# Nanobody design against a bacterial carboxymuconolactone decarboxylase-like domain-containing protein

Target sequence: MTMAPGTAPTPRMNLKQLTPKVSAAMGELHAAAALAASEAGVEPELLELIRIRASQLNGCAFCLDLHTKDARAHGESDQRLHTLSAWRETPFFTDRERAALALTEAVTSVQDGHVPDEVYRAACEVWDEPQVAAIIWAAVVINAYNRTAISTRMIPG

Starting nanobody, numbered sequentially along the chain: QVQLVESGGGLVQAGGSLRLACIASGRSISYISVAWFRQAPGKEREFVAAIRSNGVYTYYGESVKGRFTISRDNAKNTVYLQMNRLKPEDTAVYFCAATLSPDINYDEESDYDFWGQGTQVTVSS

Predicted structure:
């Protein structure tokens, strides 16, 4: 759909209203993934970076707005947020964060190399197995929400 | 499965204050969004206030903005609605609602999965 400059897309259907059981199940998956990360010791700040990075790659404005606000609520700096899309070019992210971000990008663009062995191994060097699982799940879940938000033209509020 | 129980309703004089509580059980409110809706006799249910799952973003209906404050206490698994400068038009049954979904329209009642039974608030002149 082509929009005039300066106007937001017209929202489409509301999936929660039309398929409430599917939306409820997605919510349960989201909650379970967040709990798994907490139990494994993956900090909530990193979960927001994962969510934001995937949302940048997929171009999900709704998810970017939501999770940037959440990241700031967890104390994230403007500098790190503004440079996250180019994280490789900065010293602002730890080795653990960089490994998680690389894994997130690979899971998001899964068709490009099917999560290359070097990316997976790098994550396993700095994260234990439950932590790597939690990072993968966080990336998968945000990608699902990116897809529903984009498909139905959800706009930031 | 989430169960919600409202409390704190009652009769109050115009200009007064009440604090409603929505006590959740079955799941931690740390990962859920919670809202208050109200329904006056003969009217449709309307949005009052919401607090997002992260606990930071709050939203208010235009008629209550500046007078009502929604907050959460994760340790007590409770969401509060502080209602100040109450008016007779605030008279209604107040319902607490919740969802696990992070991607909802905060003011849309059909986006909330779990509902309490309601608590009556009556504001006299």
């Amino acid at each position: 759909m082509t929009m005039a400059p300066g106007t937001a897309p017209t929202p489409r259907m509301n999936l929660k209203q039309l398929t409430p059981k599917v939306s409820a199940a997605m919510g349960e998956l989201h909650a379970a993934a967040a709990l798994a990360a907490s139990e494994a010791g993956v900090e909530p700040e990193l979960l927001e970076l994962i969510r934001i990075r995937a949302s940048q790659l997929n171009g999900c404005a709704f998810c970017l707005d939501l999770h940037t606000k959440d990241a700031r609520a967890h104390g994230e700096s403007d500098q790190r947020l503004h440079t996250l899309s180019a994280w490789r070019e900065t010293p602002f992210f730890t080795d653990r964060e960089r490994a998680a971000l690389a894994l997130t990008e690979a899971v998001t663009s899964v068709q490009d190399g099917h999560v290359p062995d070097e990316v997976y191994r790098a994550a396993c060097e700095v994260w234990d197995e439950p932590q790597v699982a939690a990072i993968i799940w966080a990336a998968v879940v945000i990608n699902a929400y990116n897809r529903t938000a984009i498909s139905t033209r959800m706009i930031p509020g | 499965q989430v169960q919600l129980v409202e409390s704190g309703g009652g009769l109050v004089q115009a200009g007064g204050s009440l604090r409603l509580a929505c006590i959740a059980s079955g799941r931690s409110i740390s990962y859920i969004s919670v809202a208050w809706f109200r329904q006056a006799p003969g009217k449709e249910r309307e949005f009052v206030a919401a607090i997002r799952s992260n606990g930071v973003y709050t939203y208010y209906g235009e008629s209550v903005k500046g007078r009502f404050t929604i907050s959460r206490d994760n340790a007590k698994n409770t969401v509060y609605l502080q209602m100040n400068r109450l008016k007779p038009e605030d008279t209604a049954v107040y319902f607490c609602a919740a969802t696990l979904s992070p991607d909802i329209n905060y003011d849309e009642e059909s986006d909330y999965d779990f509902w309490g039974q309601g608590t009556q608030v009556t504001v006299s002149s």

All structures and outcomes here were computed, and none was measured in an experiment.

## CDR3 and the target surface near Glu28

The first candidate, L100F in CDR3, left predicted affinity about the same. The binder's Leu100 had rested on target Gly27 and Glu28. Phenylalanine kept both and reached target Ala31, while binder Tyr31 picked up target Leu35. The site apparently had room for a ring but did not reward it, and the starting design remained the parent sequence.

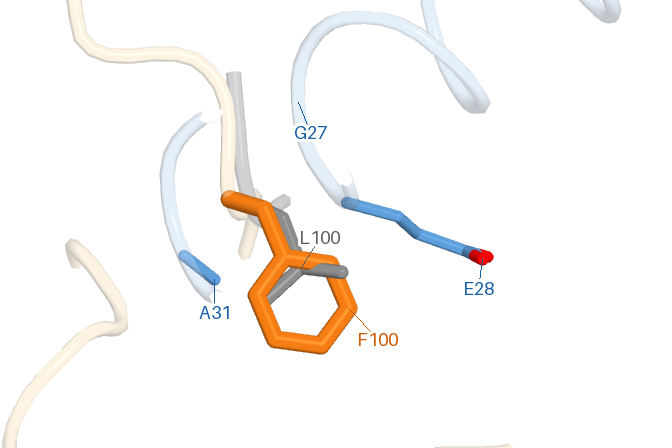
L100F beside target Gly27, Glu28 and Ala31, with the old side chain in gray, the new one in orange and target residues in blue. These views use one predicted model apiece and draw its polar contacts as dashes; the discussion ignores those that don't recur across predictions.

With L100S/D111Q, predicted affinity was lower. The pair shortened that leucine and removed the charge of binder Asp111, which had lain against target Lys16 and hydrogen-bonded to it through the backbone. The complex could not be modelled reliably, and neither edit could be singled out.

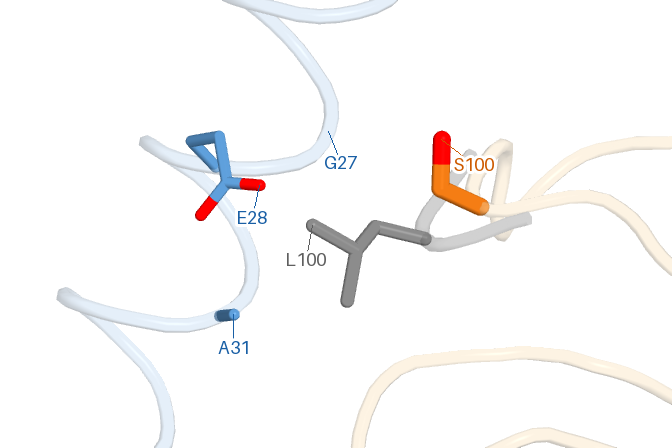
L100S with target Gly27, Glu28 and Ala31.

## CDR2 and the target helix bearing Asp70

V56G gave a much higher predicted affinity. The binder's Val56 had pressed on target Ala73, which glycine only grazed. Binder Arg52 now packed on target Asp70, binder Asn54 hydrogen-bonded to target Glu48, and binder Tyr31 reached target Leu35, although binder Asp111 lost its backbone bond to target Lys16. Glycine's small size and backbone freedom may have let CDR2 settle more favorably. This candidate became the parent sequence.

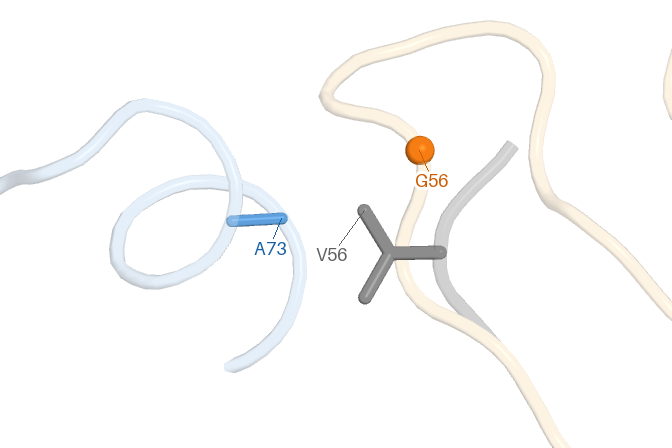
V56G next to target Ala73.

Predicted affinity was far lower for Y57D, which yielded no dependable model of the complex. The binder's Tyr57 had lain along target Lys69. Aspartate could in principle pair with a lysine, but it lacks the broad ring that probably covered the lysine's hydrocarbon stem.

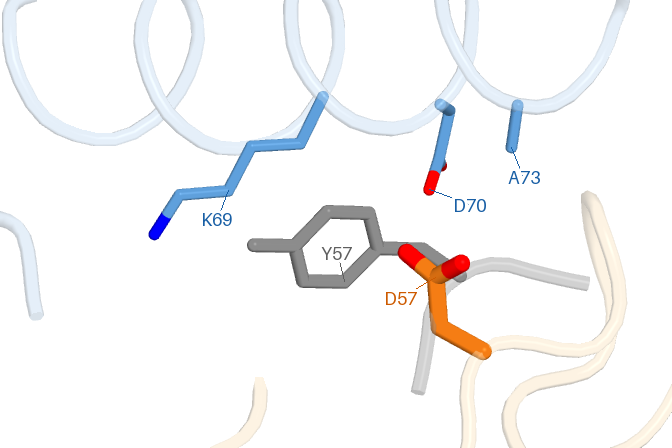
Y57D near target Lys69, Asp70 and Ala73.

G55D/Y59R also made predicted affinity much lower. In the parent sequence, Gly55 made a backbone hydrogen bond to target His74, and Tyr59 brushed target Lys69. Each new charge may have met a like one, target Asp70 and Lys69 respectively, but the binder's placement was too uncertain to tell.

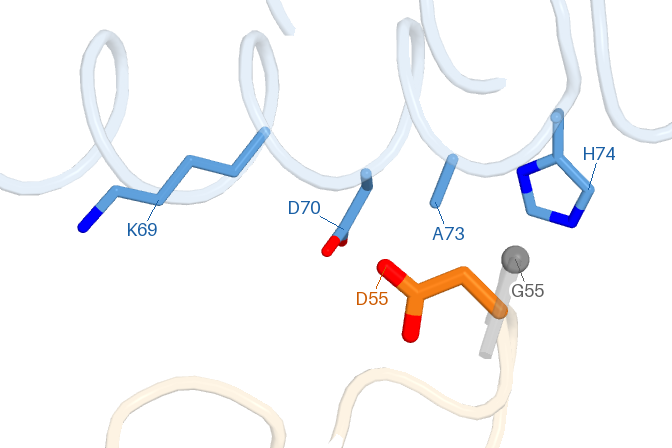
G55D among target Lys69, Asp70, Ala73 and His74.

For G55N/L100Y, predicted affinity was again far lower. One edit added a side chain at the glycine bonded to target His74, and the other put a hydroxyl-bearing ring where leucine had met target Gly27 and Glu28. No trustworthy arrangement emerged, and their effects could not be separated.

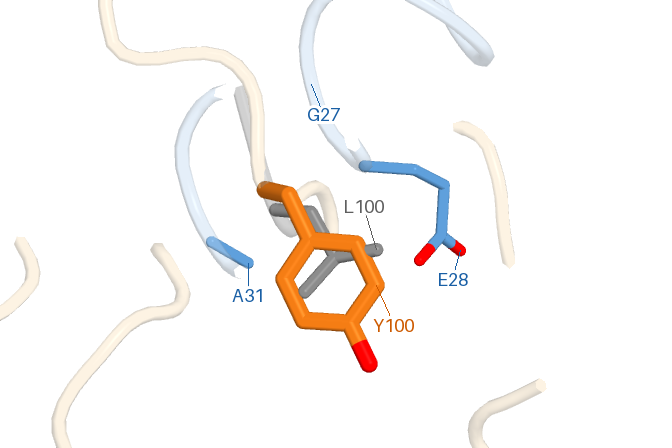
L100Y with target Gly27, Glu28 and Ala31.

Y59L came out lower in predicted affinity. The binder's Tyr59 had only skimmed target Lys69, but leucine made no lasting contact at all, and binder Asn54 lost a hydrogen bond to target His74. The ring may have helped to position CDR2.

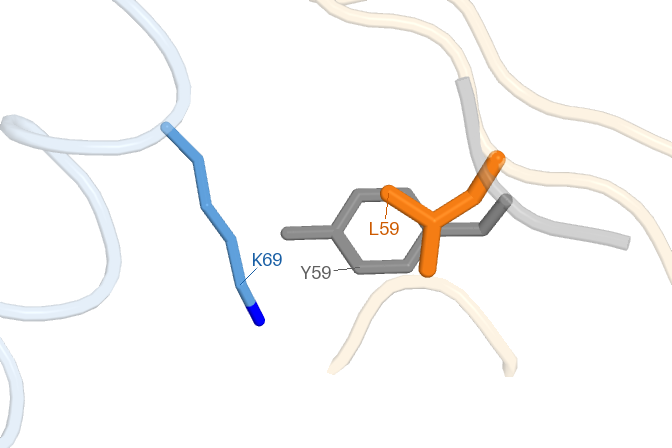
Y59L near target Lys69.

## CDR3 at target Gly27 and Glu28

On its own, L100S had lower predicted affinity than the parent sequence. Serine made only glancing contact with target Gly27, Glu28 and His30, and a new contact between binder Tyr57 and target Ala73 did not compensate. Since phenylalanine had been tolerated, this position seemed to need nonpolar bulk to cover the helix surface that glycine leaves exposed.

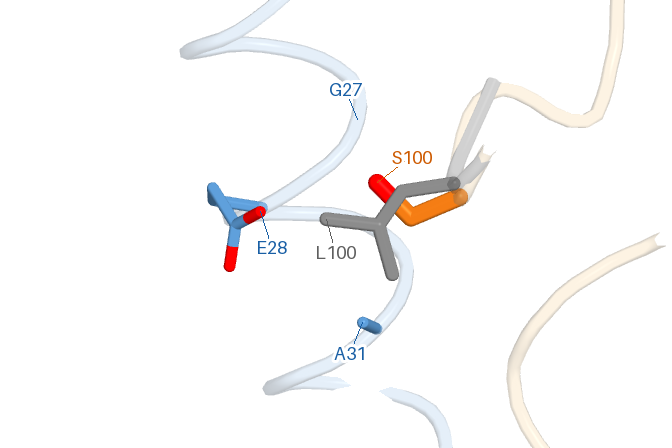
L100S facing target Gly27, Glu28 and Ala31.

## CDR2 around target Asp70 and His74

G55N alone brought a far lower predicted affinity. Asparagine packed on target Asp70 and hydrogen-bonded to it, but the backbone bond to target His74 disappeared, as did the packing of binder Arg52 on Asp70. The new side chain seemed to compete with the arginine for the same partner.

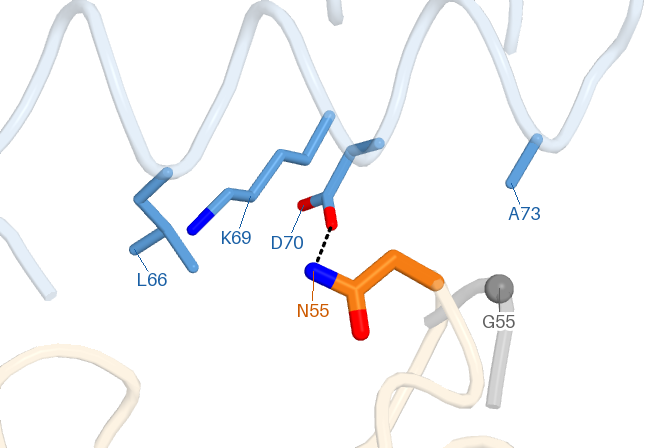
G55N with target Leu66, Lys69, Asp70 and Ala73, the old binder laid onto the new pose.

Predicted affinity was much lower with R52K, although the charge was conserved. The binder's Arg52 had packed on target Leu66 and Asp70 and formed a salt bridge with the latter, whereas lysine scarcely reached Leu66. Binder Gly55 lost its bond to target His74 and binder Tyr31 left target Leu35, while binder Asp103 gained target Met154. Arginine's reach and flat guanidinium group were probably what suited this site.

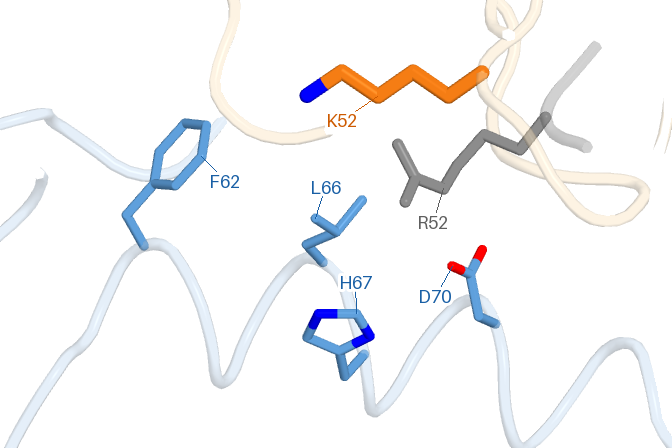
R52K among target Phe62, Leu66, His67 and Asp70.

G55Y left predicted affinity far lower. Tyrosine lay against target Pro44, Glu48, Asp70 and His74 and hydrogen-bonded to the Pro44 backbone. However, binder residues 54 and 55 both lost their bonds to His74, and binder Arg52 no longer packed on Asp70. As with asparagine, the added contacts apparently came at the expense of more valuable ones.

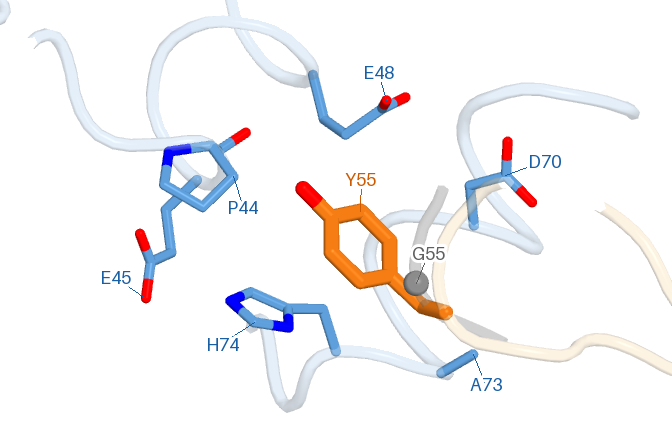
G55Y surrounded by target Pro44, Glu45, Glu48, Asp70, Ala73 and His74.

The G56S candidate had lower predicted affinity. Like glycine, serine only grazed target Ala73, but the neighboring bonds shifted. Binder Gly55 lost its bond to target His74, and binder Asn54 now bonded to that histidine through its backbone instead. Together with the valine result, this suggested that even a small side chain at position 56 disturbed the loop.

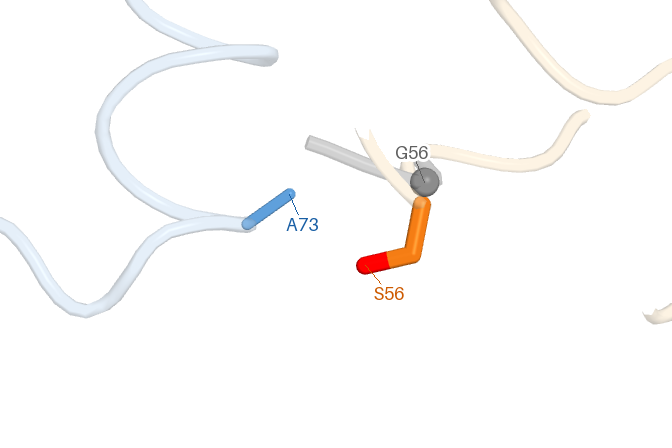
G56S next to target Ala73.

## Target Leu66, Ala34 and Lys69

Y106I, in CDR3, made predicted affinity lower. Tyrosine had touched target Leu66 only lightly, and isoleucine had no stable partner on the target. Binder Arg52 lost both its packing and its salt bridge with target Asp70, and binder Asn54 lost its bond to target His74. A new hydrogen bond from binder Asp111 to target Asn14 did not offset this. The tyrosine may have buttressed CDR2.

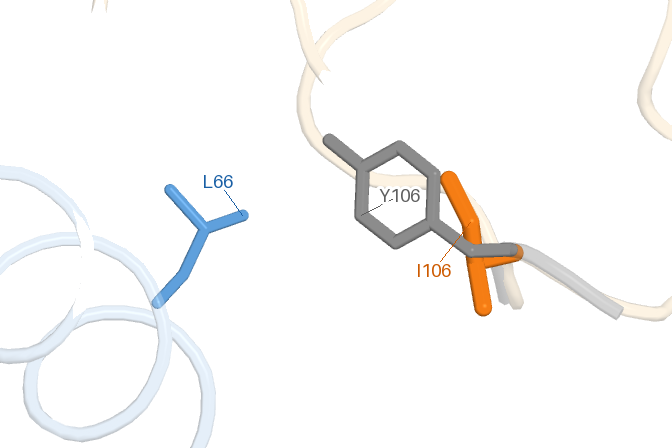
Y106I near target Leu66.

Predicted affinity was essentially unchanged by Y31T in CDR1. Threonine gave up the tyrosine's packing on target Ala34 and Leu35, while binder Tyr59 settled onto target Lys69. Either the ring contributed little or the new contact balanced its loss. The parent sequence was kept.

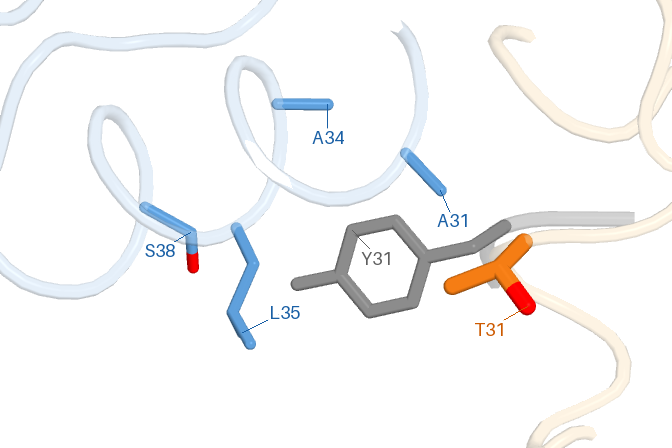
Y31T opposite target Ala31, Ala34, Leu35 and Ser38.

With Y57E, predicted affinity was lower. Glutamate barely met target Lys69, where tyrosine had packed. Binder Asn54 gained a hydrogen bond to target Asp70, but binder Arg52 stopped packing there. Neither acid had replaced the ring successfully, suggesting that surface contact with this lysine mattered more than an opposite charge.

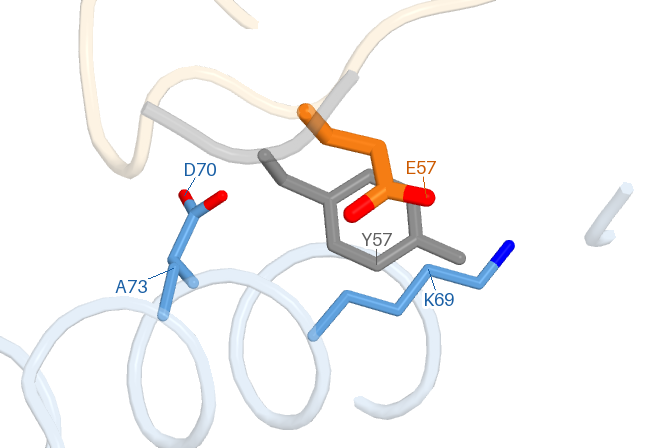
Y57E with target Lys69, Asp70 and Ala73.

## Target Glu48, His74 and the helix facing CDR1

N54S achieved a higher predicted affinity and became the parent sequence. The binder's Asn54 had hydrogen-bonded to target Glu48 and His74 while packing on Glu48. Serine kept both bonds and packed on target Asp70 instead, and binder Ser110 gained packing on target Gln17. The compact hydroxyl probably served the same partners with less crowding.

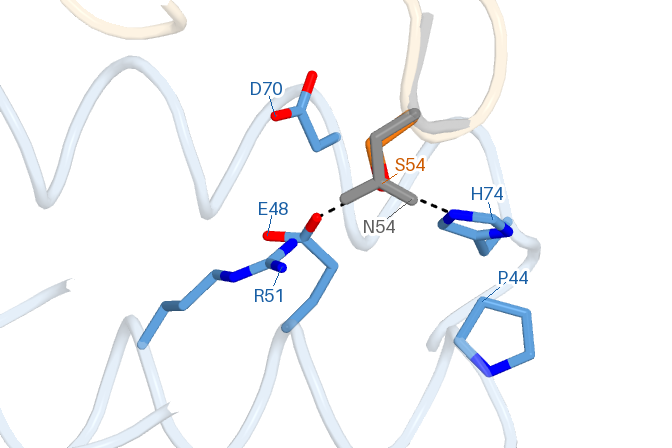
N54S among target Pro44, Glu48, Arg51, Asp70 and His74.

For R27L/Y112W, predicted affinity was far lower. The binder's Arg27 had formed a salt bridge with target Glu28, and its Tyr112 had brushed target Lys16. Neither replacement kept a steady contact, and binder Ser110 lost its packing on target Gln17. The missing salt bridge was a plausible cause, but the bulkier tryptophan could also have contributed.

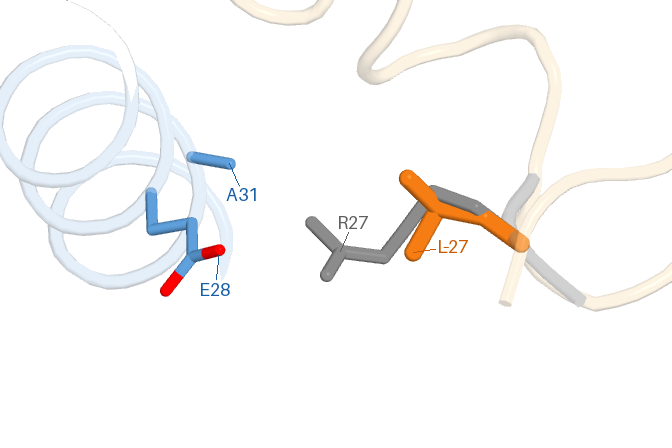
R27L with target Glu28 and Ala31.

Y31L/S33N gave a higher predicted affinity and was carried forward. Leucine only skimmed target Ala31 and Ala34, where tyrosine had packed on Ala34 and Leu35. Binder position 33 made no consistent target contact as either serine or asparagine. The contacts did not explain the gain, and neither edit could be credited alone.

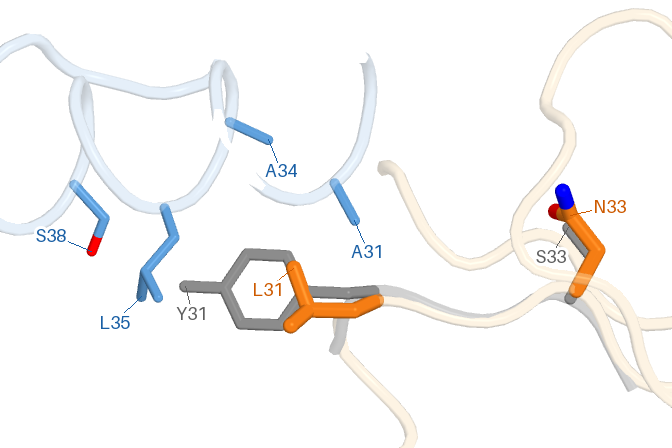
Y31L/S33N opposite target Ala31, Ala34, Leu35 and Ser38.

## The resulting complex

The best design was this last candidate, which carried Y31L/S33N/N54S/V56G. Its predicted affinity was much higher than that of the starting nanobody, and its interface was modelled with confidence.

Final sequence: QVQLVESGGGLVQAGGSLRLACIASGRSISLINVAWFRQAPGKEREFVAAIRSSGGYTYYGESVKGRFTISRDNAKNTVYLQMNRLKPEDTAVYFCAATLSPDINYDEESDYDFWGQGTQVTVSS

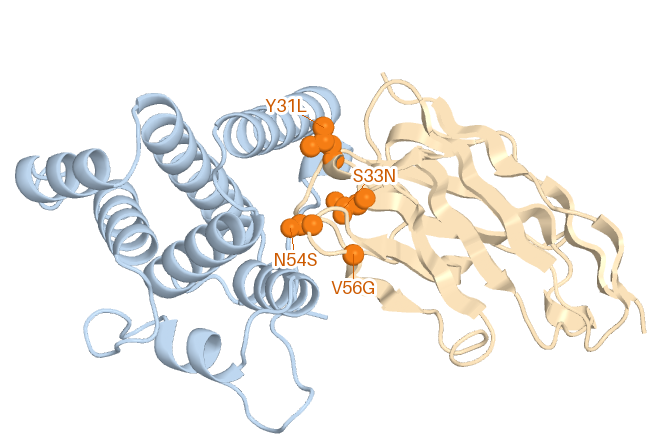
The whole final complex, with the target in pale blue, the binder in pale orange and side chains that differ from the start as orange spheres.

## What this target wants from a binder

The predictions favored a compact CDR2 against target Glu48, Asp70 and His74. That meant binder Arg52 for the salt bridge to Asp70, a small hydrogen-bonding serine at 54, and glycines at 55 and 56. Tyrosines were preferred at binder positions 57 and 59, against target Lys69, and at 106, where the benefit seemed indirect.

Over target Gly27 and Glu28, the models favored leucine or phenylalanine at binder position 100, and the best design retained the salt bridge from binder Arg27 to Glu28. Position 31 did not need an aromatic ring, and leucine there was favored together with Asn33. In CDR3, binder Ser101, Asp111 and Asp113 engaged target Lys16, Ser110 bonded to target Gln17, and Pro102 and Asp103 rested on target Tyr145, though none was tested singly.

The predictions argued against side chains at binder positions 55 and 56, lysine at 52, acids at 57, serine at 100, the aliphatic replacements tried at 59 and 106, and the R27L/Y112W pair. Above all, they disfavored new contacts gained at the cost of the existing ones with target Asp70 and His74.